User: The target is a RimJ/RimL family protein N-acetyltransferase from Robiginitomaculaceae.

Target sequence: MREIIETENLVLRQLKDKDAMALSKYGSNFDIARMTGSFPHPFPLISAEFKIMHLRSMHERGLAYPYAITENGSDEMIGIMDLCRKSDEDTLEIGYWIAEPAWGKGYASEAGQAILAEADASLKPKKVIAGAFTDNPASHRVLEKMGFMPTGKTEMYFSMARMEKADSALFEREAVSIMNGG

Starting nanobody, numbered sequentially: QVQLVESGGSLVQPGGSLRLSCAASGRTDSLFYMGWFRQAPGKEREFVAAIDLLDGIANYADSAKGRFTLSRDNTKNTVYLQMNSLKPDDTAVYYCAAAQSFWHIGSRSRYDYWGQGTQVTVSS

This is the structural model for those sequences.
């Protein structure tokens, strides 16, 4: 995976320790927290610092590929998109968030398409999976724009912010077929 | 890879107490969370409690708050669920689970590893 991925409107870069401030600030938005499986509410700075350090450590070990999302001309992180290796190692799981001030600009799908193209070229996963809460239609649309297809399956997920189970629709994206051009 | 081994499930009387243990082995330094789920006969598996392995903060389902305490051994990759004031409704197979994925908007971290479960029965 390249260290920097440039798109039309975004720069996707490696996480930095300072990004914990943006994670704590923007991740404390309850609408973001309620739709993730792992964000505490509120999101304390010390917790964000631990998460950033751990994600960077996982990247060094080849277990995850997190990118800070920034707008062109800015180094302020406005989101993270991560590819995490699953226990079978040939499968990656994608997760992301976008800061509320940056919503409605198509950034999640723009970043996702670029990151997945890079993963297809450098990691060559057999499959990428994702989940989205059944009550989160915006994320369903983003995943479909990124080439994911619903599997028709749901499963129970724990939401840290909601402190309750919620149903998540499962999505898959298969390896890019070289026969697609035929 | 991560392996999870539960222990401590037993038959107890209503109002009694029980402590469950879950030991994690393998690549445990990749984990963000460990926790407990339970499944009663004919019901879906439901969340009970989880602890953030990085900052030590535990979170509880409403059914567990005030009665159950989740803790972690700082020198081991072991978590404990102390269950007090047990009720017949707490009867279930209790599963330890661990997650190595942190987060994603619109997609949940699924718990990546599961134990085989330990039976808790609350009956007089």

Advisor: All structures and binding effects discussed here are computed predictions, not measurements.

User: What do p.Ser107Asp and p.Arg108Leu do in CDR3?

Advisor: The variant is expected to be a weaker binder. Both original residues make backbone hydrogen bonds with target Gly131, and Arg108 lies against target Tyr157. The variant cannot be docked reliably, so the cause is unclear.

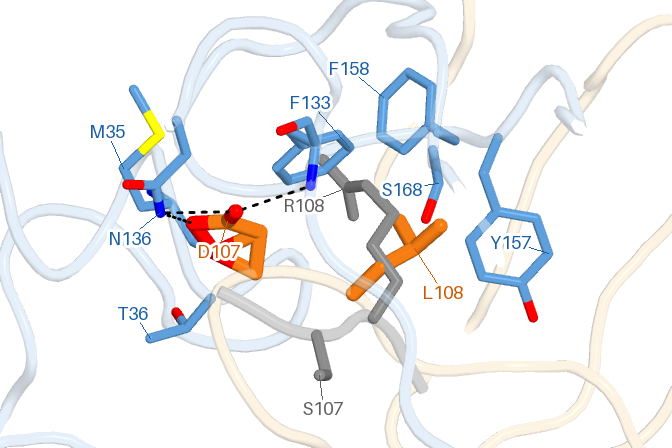
p.Ser107Asp and p.Arg108Leu near target Tyr157 and Phe158, with old side chains gray, new ones orange and target residues blue. These views use one predicted model apiece and draw its polar contacts as dashes; the text counts only contacts that most of the models share.

User: And p.Arg108Pro alone?

Advisor: This is expected to be a stronger binder and becomes the parent sequence. Proline gives up the contacts with target Gly131 and Tyr157 and only grazes target Glu155, while binder Asp112 gains a hydrogen bond to target Ser87. Its rigid ring may favor a different loop arrangement.

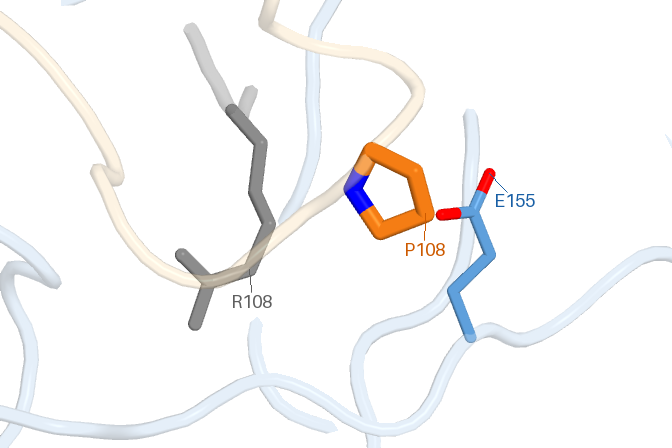
p.Arg108Pro beside target Glu155, with the old binder overlaid on the new pose.

User: What about p.Tyr33Trp in CDR1?

Advisor: Predicted binding is about unchanged, so the parent sequence stays. Tyrosine brushes target Ser38 and Lys51, whereas the larger tryptophan reaches target Met160, apparently an even trade.

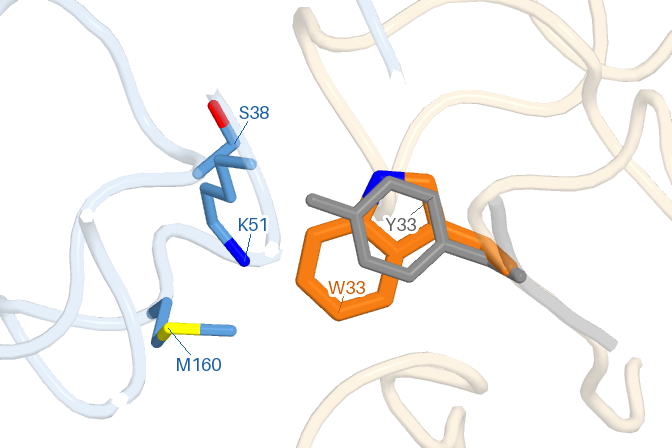
p.Tyr33Trp with target Ser38, Lys51 and Met160.

User: How about combining p.Phe32Tyr, p.Ala99Arg and p.Gly106Lys?

Advisor: A stronger binder is expected, and all three join the parent sequence. In CDR1, Tyr32 stays against target Lys51 and His54, loses Leu55 and adds a hydrogen bond to Lys51. In CDR3, Arg99 forms a salt bridge with target Glu93 where alanine had no stable contact, despite the like charge of target Lys86 nearby. Lys106 rests against target Tyr157, which glycine only skimmed. No single substitution can be credited.

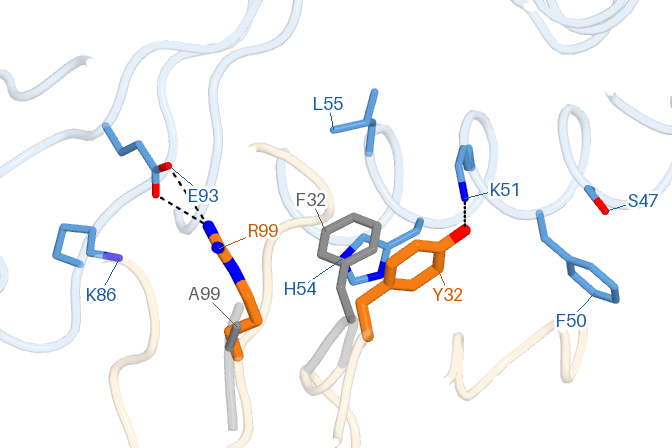
p.Phe32Tyr and p.Ala99Arg with target Lys51, His54, Lys86 and Glu93.

User: What happens with p.Arg110Lys in CDR3?

Advisor: Expect a much weaker binder. Arg110 forms a salt bridge with target Glu93 and hydrogen bonds with target Lys86 and the Ala130 backbone. With lysine, no dependable complex emerges. Charge alone seems insufficient, perhaps because lysine lacks arginine's reach and its broad hydrogen-bonding head.

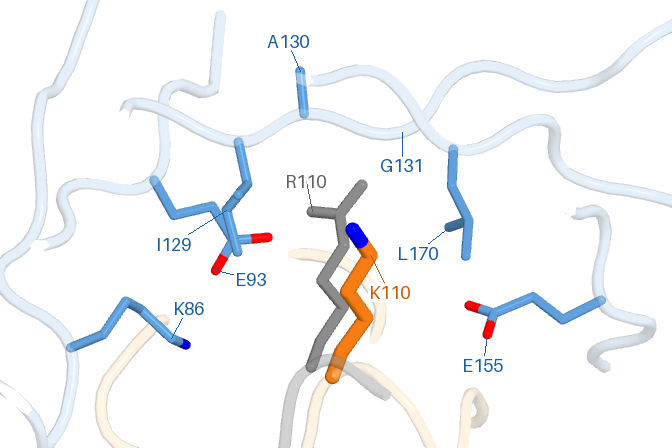
p.Arg110Lys among target Lys86, Glu93 and Ala130.

User: And p.Tyr33His?

Advisor: It is expected to be a far weaker binder. Binder Tyr33 now sits against target Ser38, and the histidine variant has no trustworthy placement. Since tryptophan was tolerated earlier, the position may need a large aromatic ring.

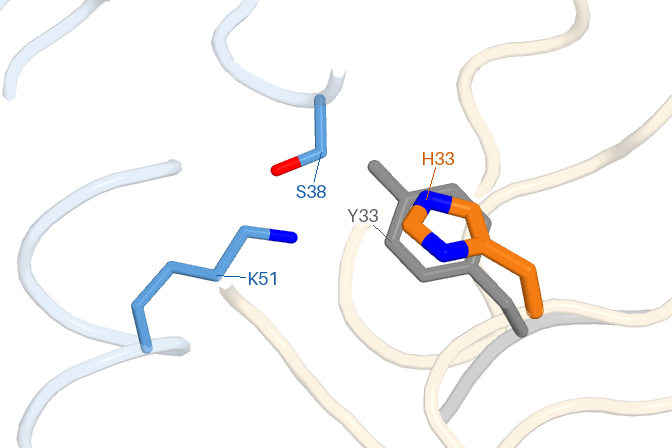
p.Tyr33His near target Ser38 and Lys51.

User: What of p.Ser101Val, p.Ile105Leu and p.Tyr113Trp, all in CDR3?

Advisor: Together they are expected to make a much weaker binder. In the parent sequence, Ile105 fits against target Gly37 and Ser38, Ser101 grazes target Cys84 and Glu93, and Tyr113 brushes target Ser87. The variant's position is too uncertain to show which change matters.

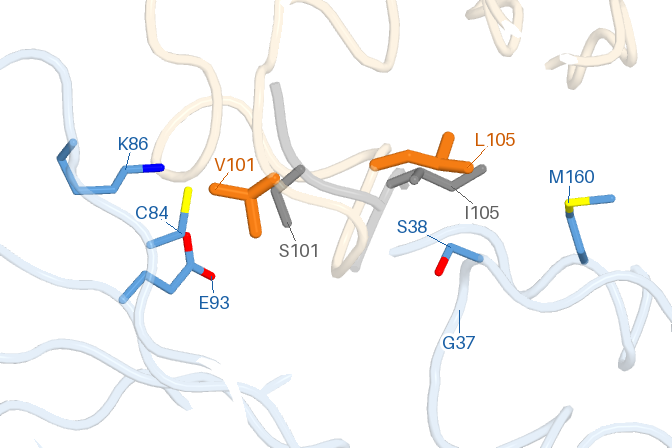
p.Ile105Leu and p.Ser101Val near target Gly37, Ser38, Cys84 and Glu93.

User: How does p.Leu54Ile in CDR2 fare?

Advisor: The expectation is a far weaker binder. Isoleucine keeps leucine's contact with target Phe50 and adds His54, so local contacts don't explain the drop. Branching nearer the backbone may shift the loops, as binder Asp55 leaves target Phe50 and binder Gln100 loses its hydrogen bond to target His54.

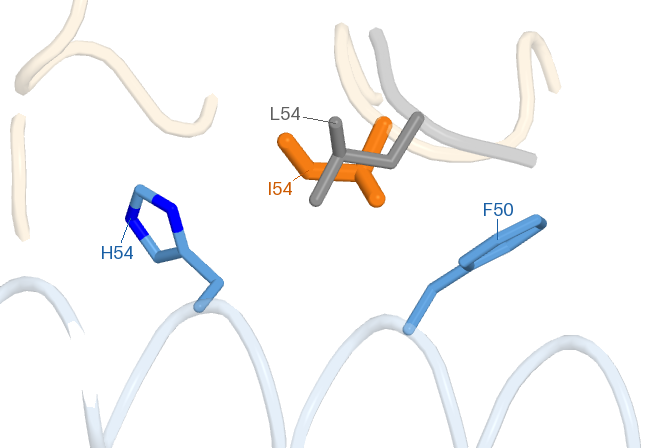
p.Leu54Ile beside target Phe50 and His54.

User: What about p.Tyr32Trp, p.Asp55Asn and p.Lys106Glu?

Advisor: This combination is expected to be a much weaker binder. Trp32 reaches target Leu55 but loses the hydrogen bond to target Lys51. In CDR2, Asn55 keeps touching target Phe50 but drops aspartate's bond to Ser47. Glu106 extends from target Tyr157 to Phe158 and Met160. The lost hydrogen bonds may outweigh the added packing, though the effects cannot be separated.

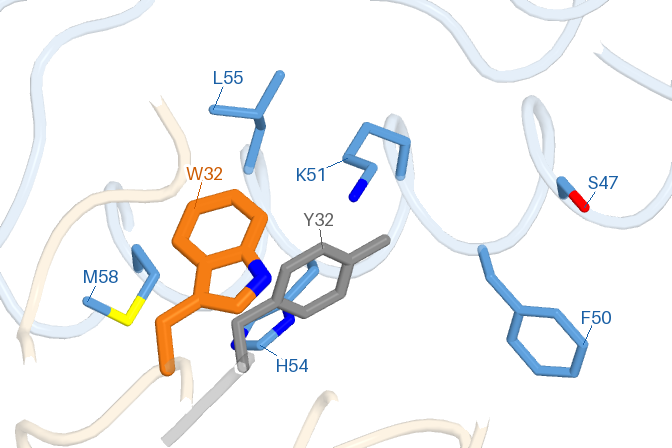
p.Tyr32Trp with target Lys51, His54 and Leu55.

User: And p.Leu54Tyr with p.Pro108Glu and p.Ser109Asp?

Advisor: A far weaker binder is expected. Tyr54 still meets target Phe50, but Glu108 makes less contact with target Glu155 than proline did. Asp109 trades serine's hydrogen bonds to Glu155 for a salt bridge with target Lys153. Placing acidic side chains beside that glutamate plausibly causes repulsion, though neither is tested alone.

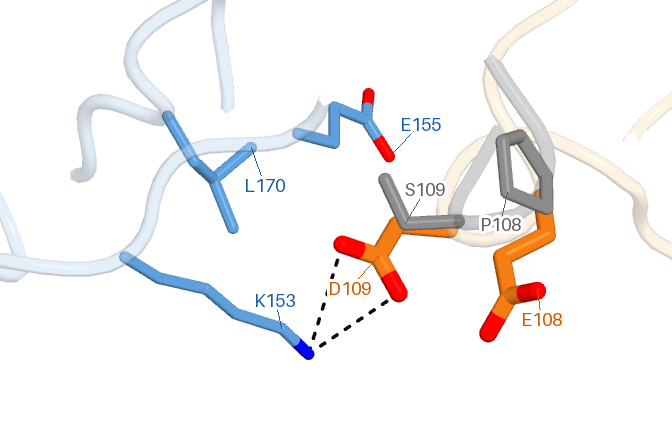
p.Ser109Asp and p.Pro108Glu near target Lys153 and Glu155.

User: What does p.Phe102Pro do in CDR3?

Advisor: The result is expected to be a much weaker binder. Proline retains the backbone hydrogen bond to target Ser38 and the contact with Leu55, but loses target Phe39 and Lys51. Its small ring probably cannot fill the space that phenylalanine occupies.

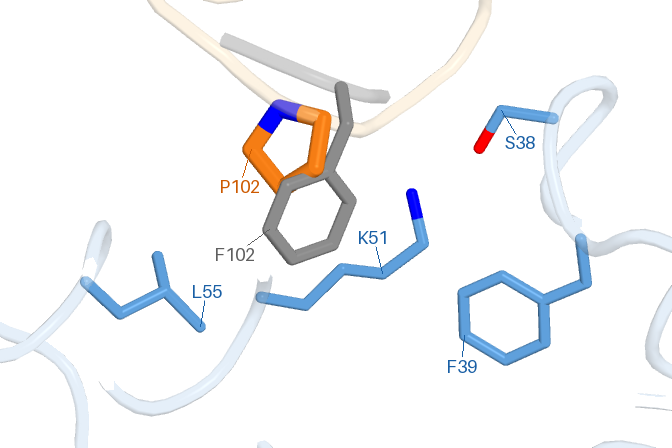
p.Phe102Pro among target Ser38, Phe39, Lys51 and Leu55.

User: What about p.Trp103Ile with p.Ser107Met?

Advisor: Expect a far weaker binder. Trp103 nestles among target Thr36, Ile80, Gly95, Tyr96 and Trp97 and hydrogen bonds to target Asp82, whereas isoleucine keeps only Thr36 and Gly95. Met107 moves to target Phe133 and Ser168, giving up serine's contact with Tyr157 and bond to Glu155. Either loss could contribute.

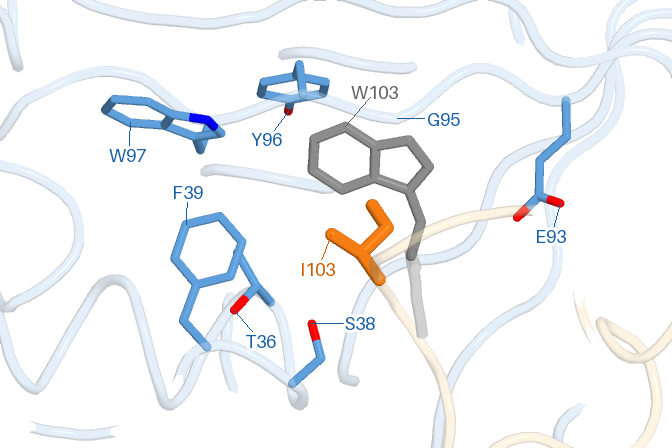
p.Trp103Ile with target Thr36, Gly95, Tyr96 and Trp97.

User: And p.Ser30Ile in CDR1?

Advisor: This one is expected to be a stronger binder and becomes the parent sequence. Both side chains only skim target His54, Met58, Arg61 and Leu63, so direct contacts don't explain it. The benefit may be indirect: binder Gln100 gains a hydrogen bond to the target's Leu63 backbone and contact with Cys84, although binder Tyr32 loses its bond to target Lys51.

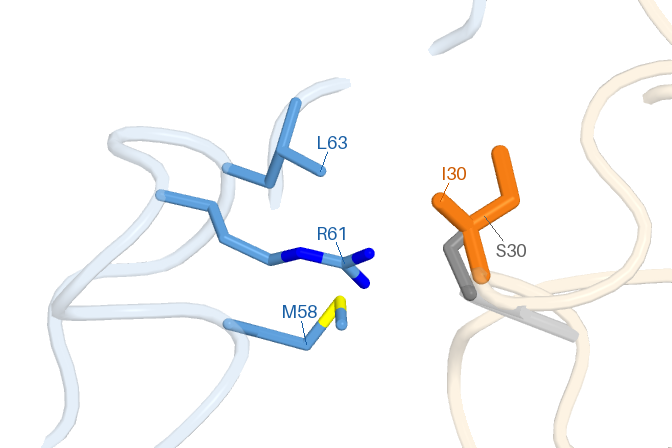
p.Ser30Ile near target Met58, Arg61 and Leu63.

User: How about p.Trp103Arg?

Advisor: A much weaker binder is expected. Arginine forms a salt bridge with target Asp82 and still touches Gly95, but loses target Thr36, Ile80, Tyr96 and Trp97. A charge pair apparently cannot replace the broad ring in this largely hydrophobic pocket.

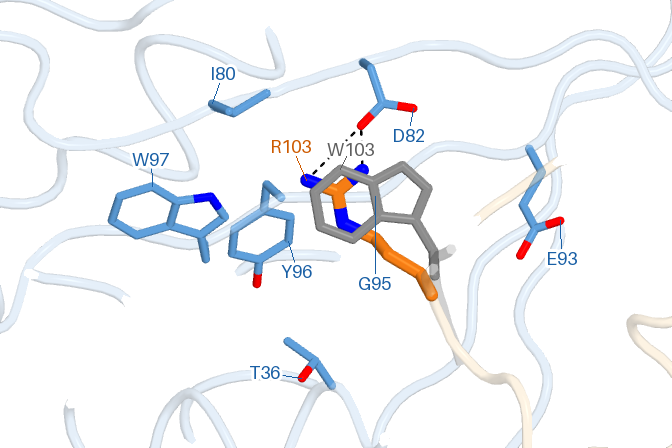
p.Trp103Arg among target Ile80, Asp82, Tyr96 and Trp97.

User: What do p.Arg27Lys and p.Leu54Phe do?

Advisor: They are expected to give a stronger binder, and both enter the parent sequence. In CDR1, Arg27 sits near the like-charged target Arg61, whereas Lys27 makes no lasting contact. Phe54 meets target Phe50 as leucine did, and binder Tyr32 now touches it too. Reduced repulsion, aromatic packing or both may help.

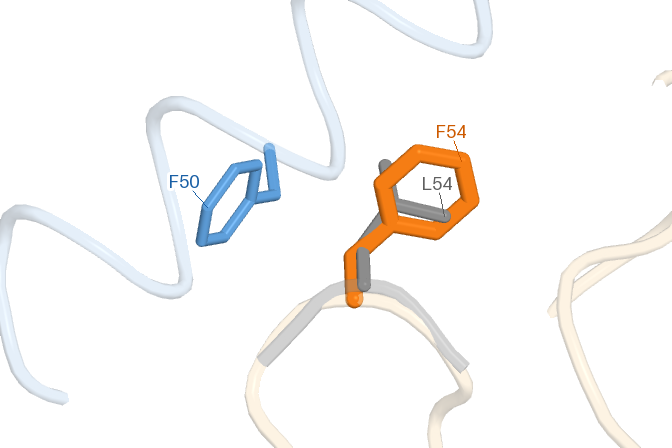
p.Leu54Phe beside target Phe50.

User: And p.Gln100Phe with p.Lys106Gly?

Advisor: The pair is expected to yield a weaker binder, so the parent sequence stays. Phe100 keeps glutamine's contacts with target His54, Met58 and Cys84, but replaces the hydrogen bond to target Leu63 with packing. Gly106 gains a backbone bond to target Phe158, where lysine by now only grazes target Gly37. The lost polar bond or glycine's flexibility could be responsible.

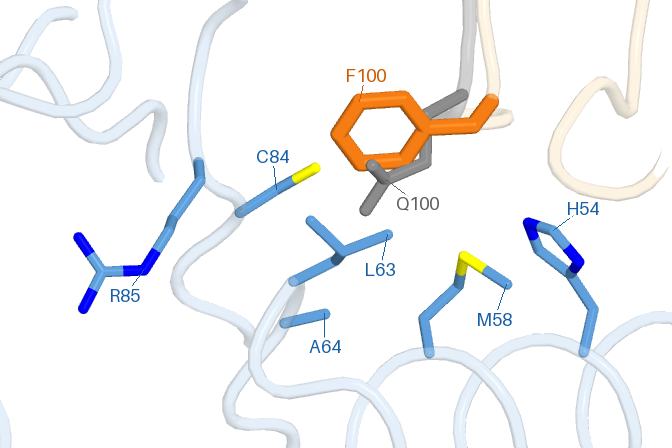
p.Gln100Phe with target His54, Met58, Leu63 and Cys84.

User: Which design is best overall?

Advisor: The one carrying p.Arg27Lys, p.Ser30Ile, p.Phe32Tyr, p.Leu54Phe, p.Ala99Arg, p.Gly106Lys and p.Arg108Pro. It is expected to be a far stronger binder than the start, with a confidently modelled interface.

Final sequence: QVQLVESGGSLVQPGGSLRLSCAASGKTDILYYMGWFRQAPGKEREFVAAIDLFDGIANYADSAKGRFTLSRDNTKNTVYLQMNSLKPDDTAVYYCAARQSFWHIKSPSRYDYWGQGTQVTVSS

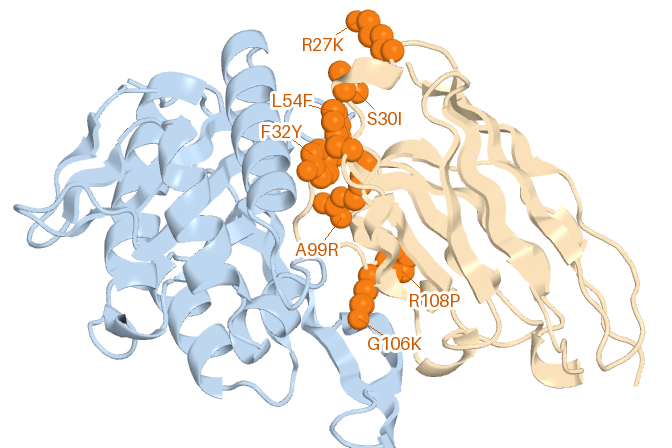
The final complex, with the target pale blue, the binder pale orange and side chains that differ from the start as orange spheres.

User: What does this target want from a binder?

Advisor: The predictions favor large aromatics in CDR3: Trp103 in the pocket around target Asp82, Tyr96 and Trp97, and Phe102 against target Phe39 and Leu55. They favor Arg110 paired with target Glu93, and Pro108 beside target Glu155, with serines at 107 and 109 hydrogen bonding to that glutamate.

Around target Phe50 and Lys51, the favored design presents Tyr32, Phe54 and acidic side chains at 52 and 55. Arg99, Gln100 and Ile30 also belong to it, with less certain roles.

The predictions argue against shrinking the rings at binder positions 33, 102 and 103, and probably against acids near target Glu155. Even conservative substitutions, such as lysine at 110 or isoleucine at 54, carry a large predicted cost.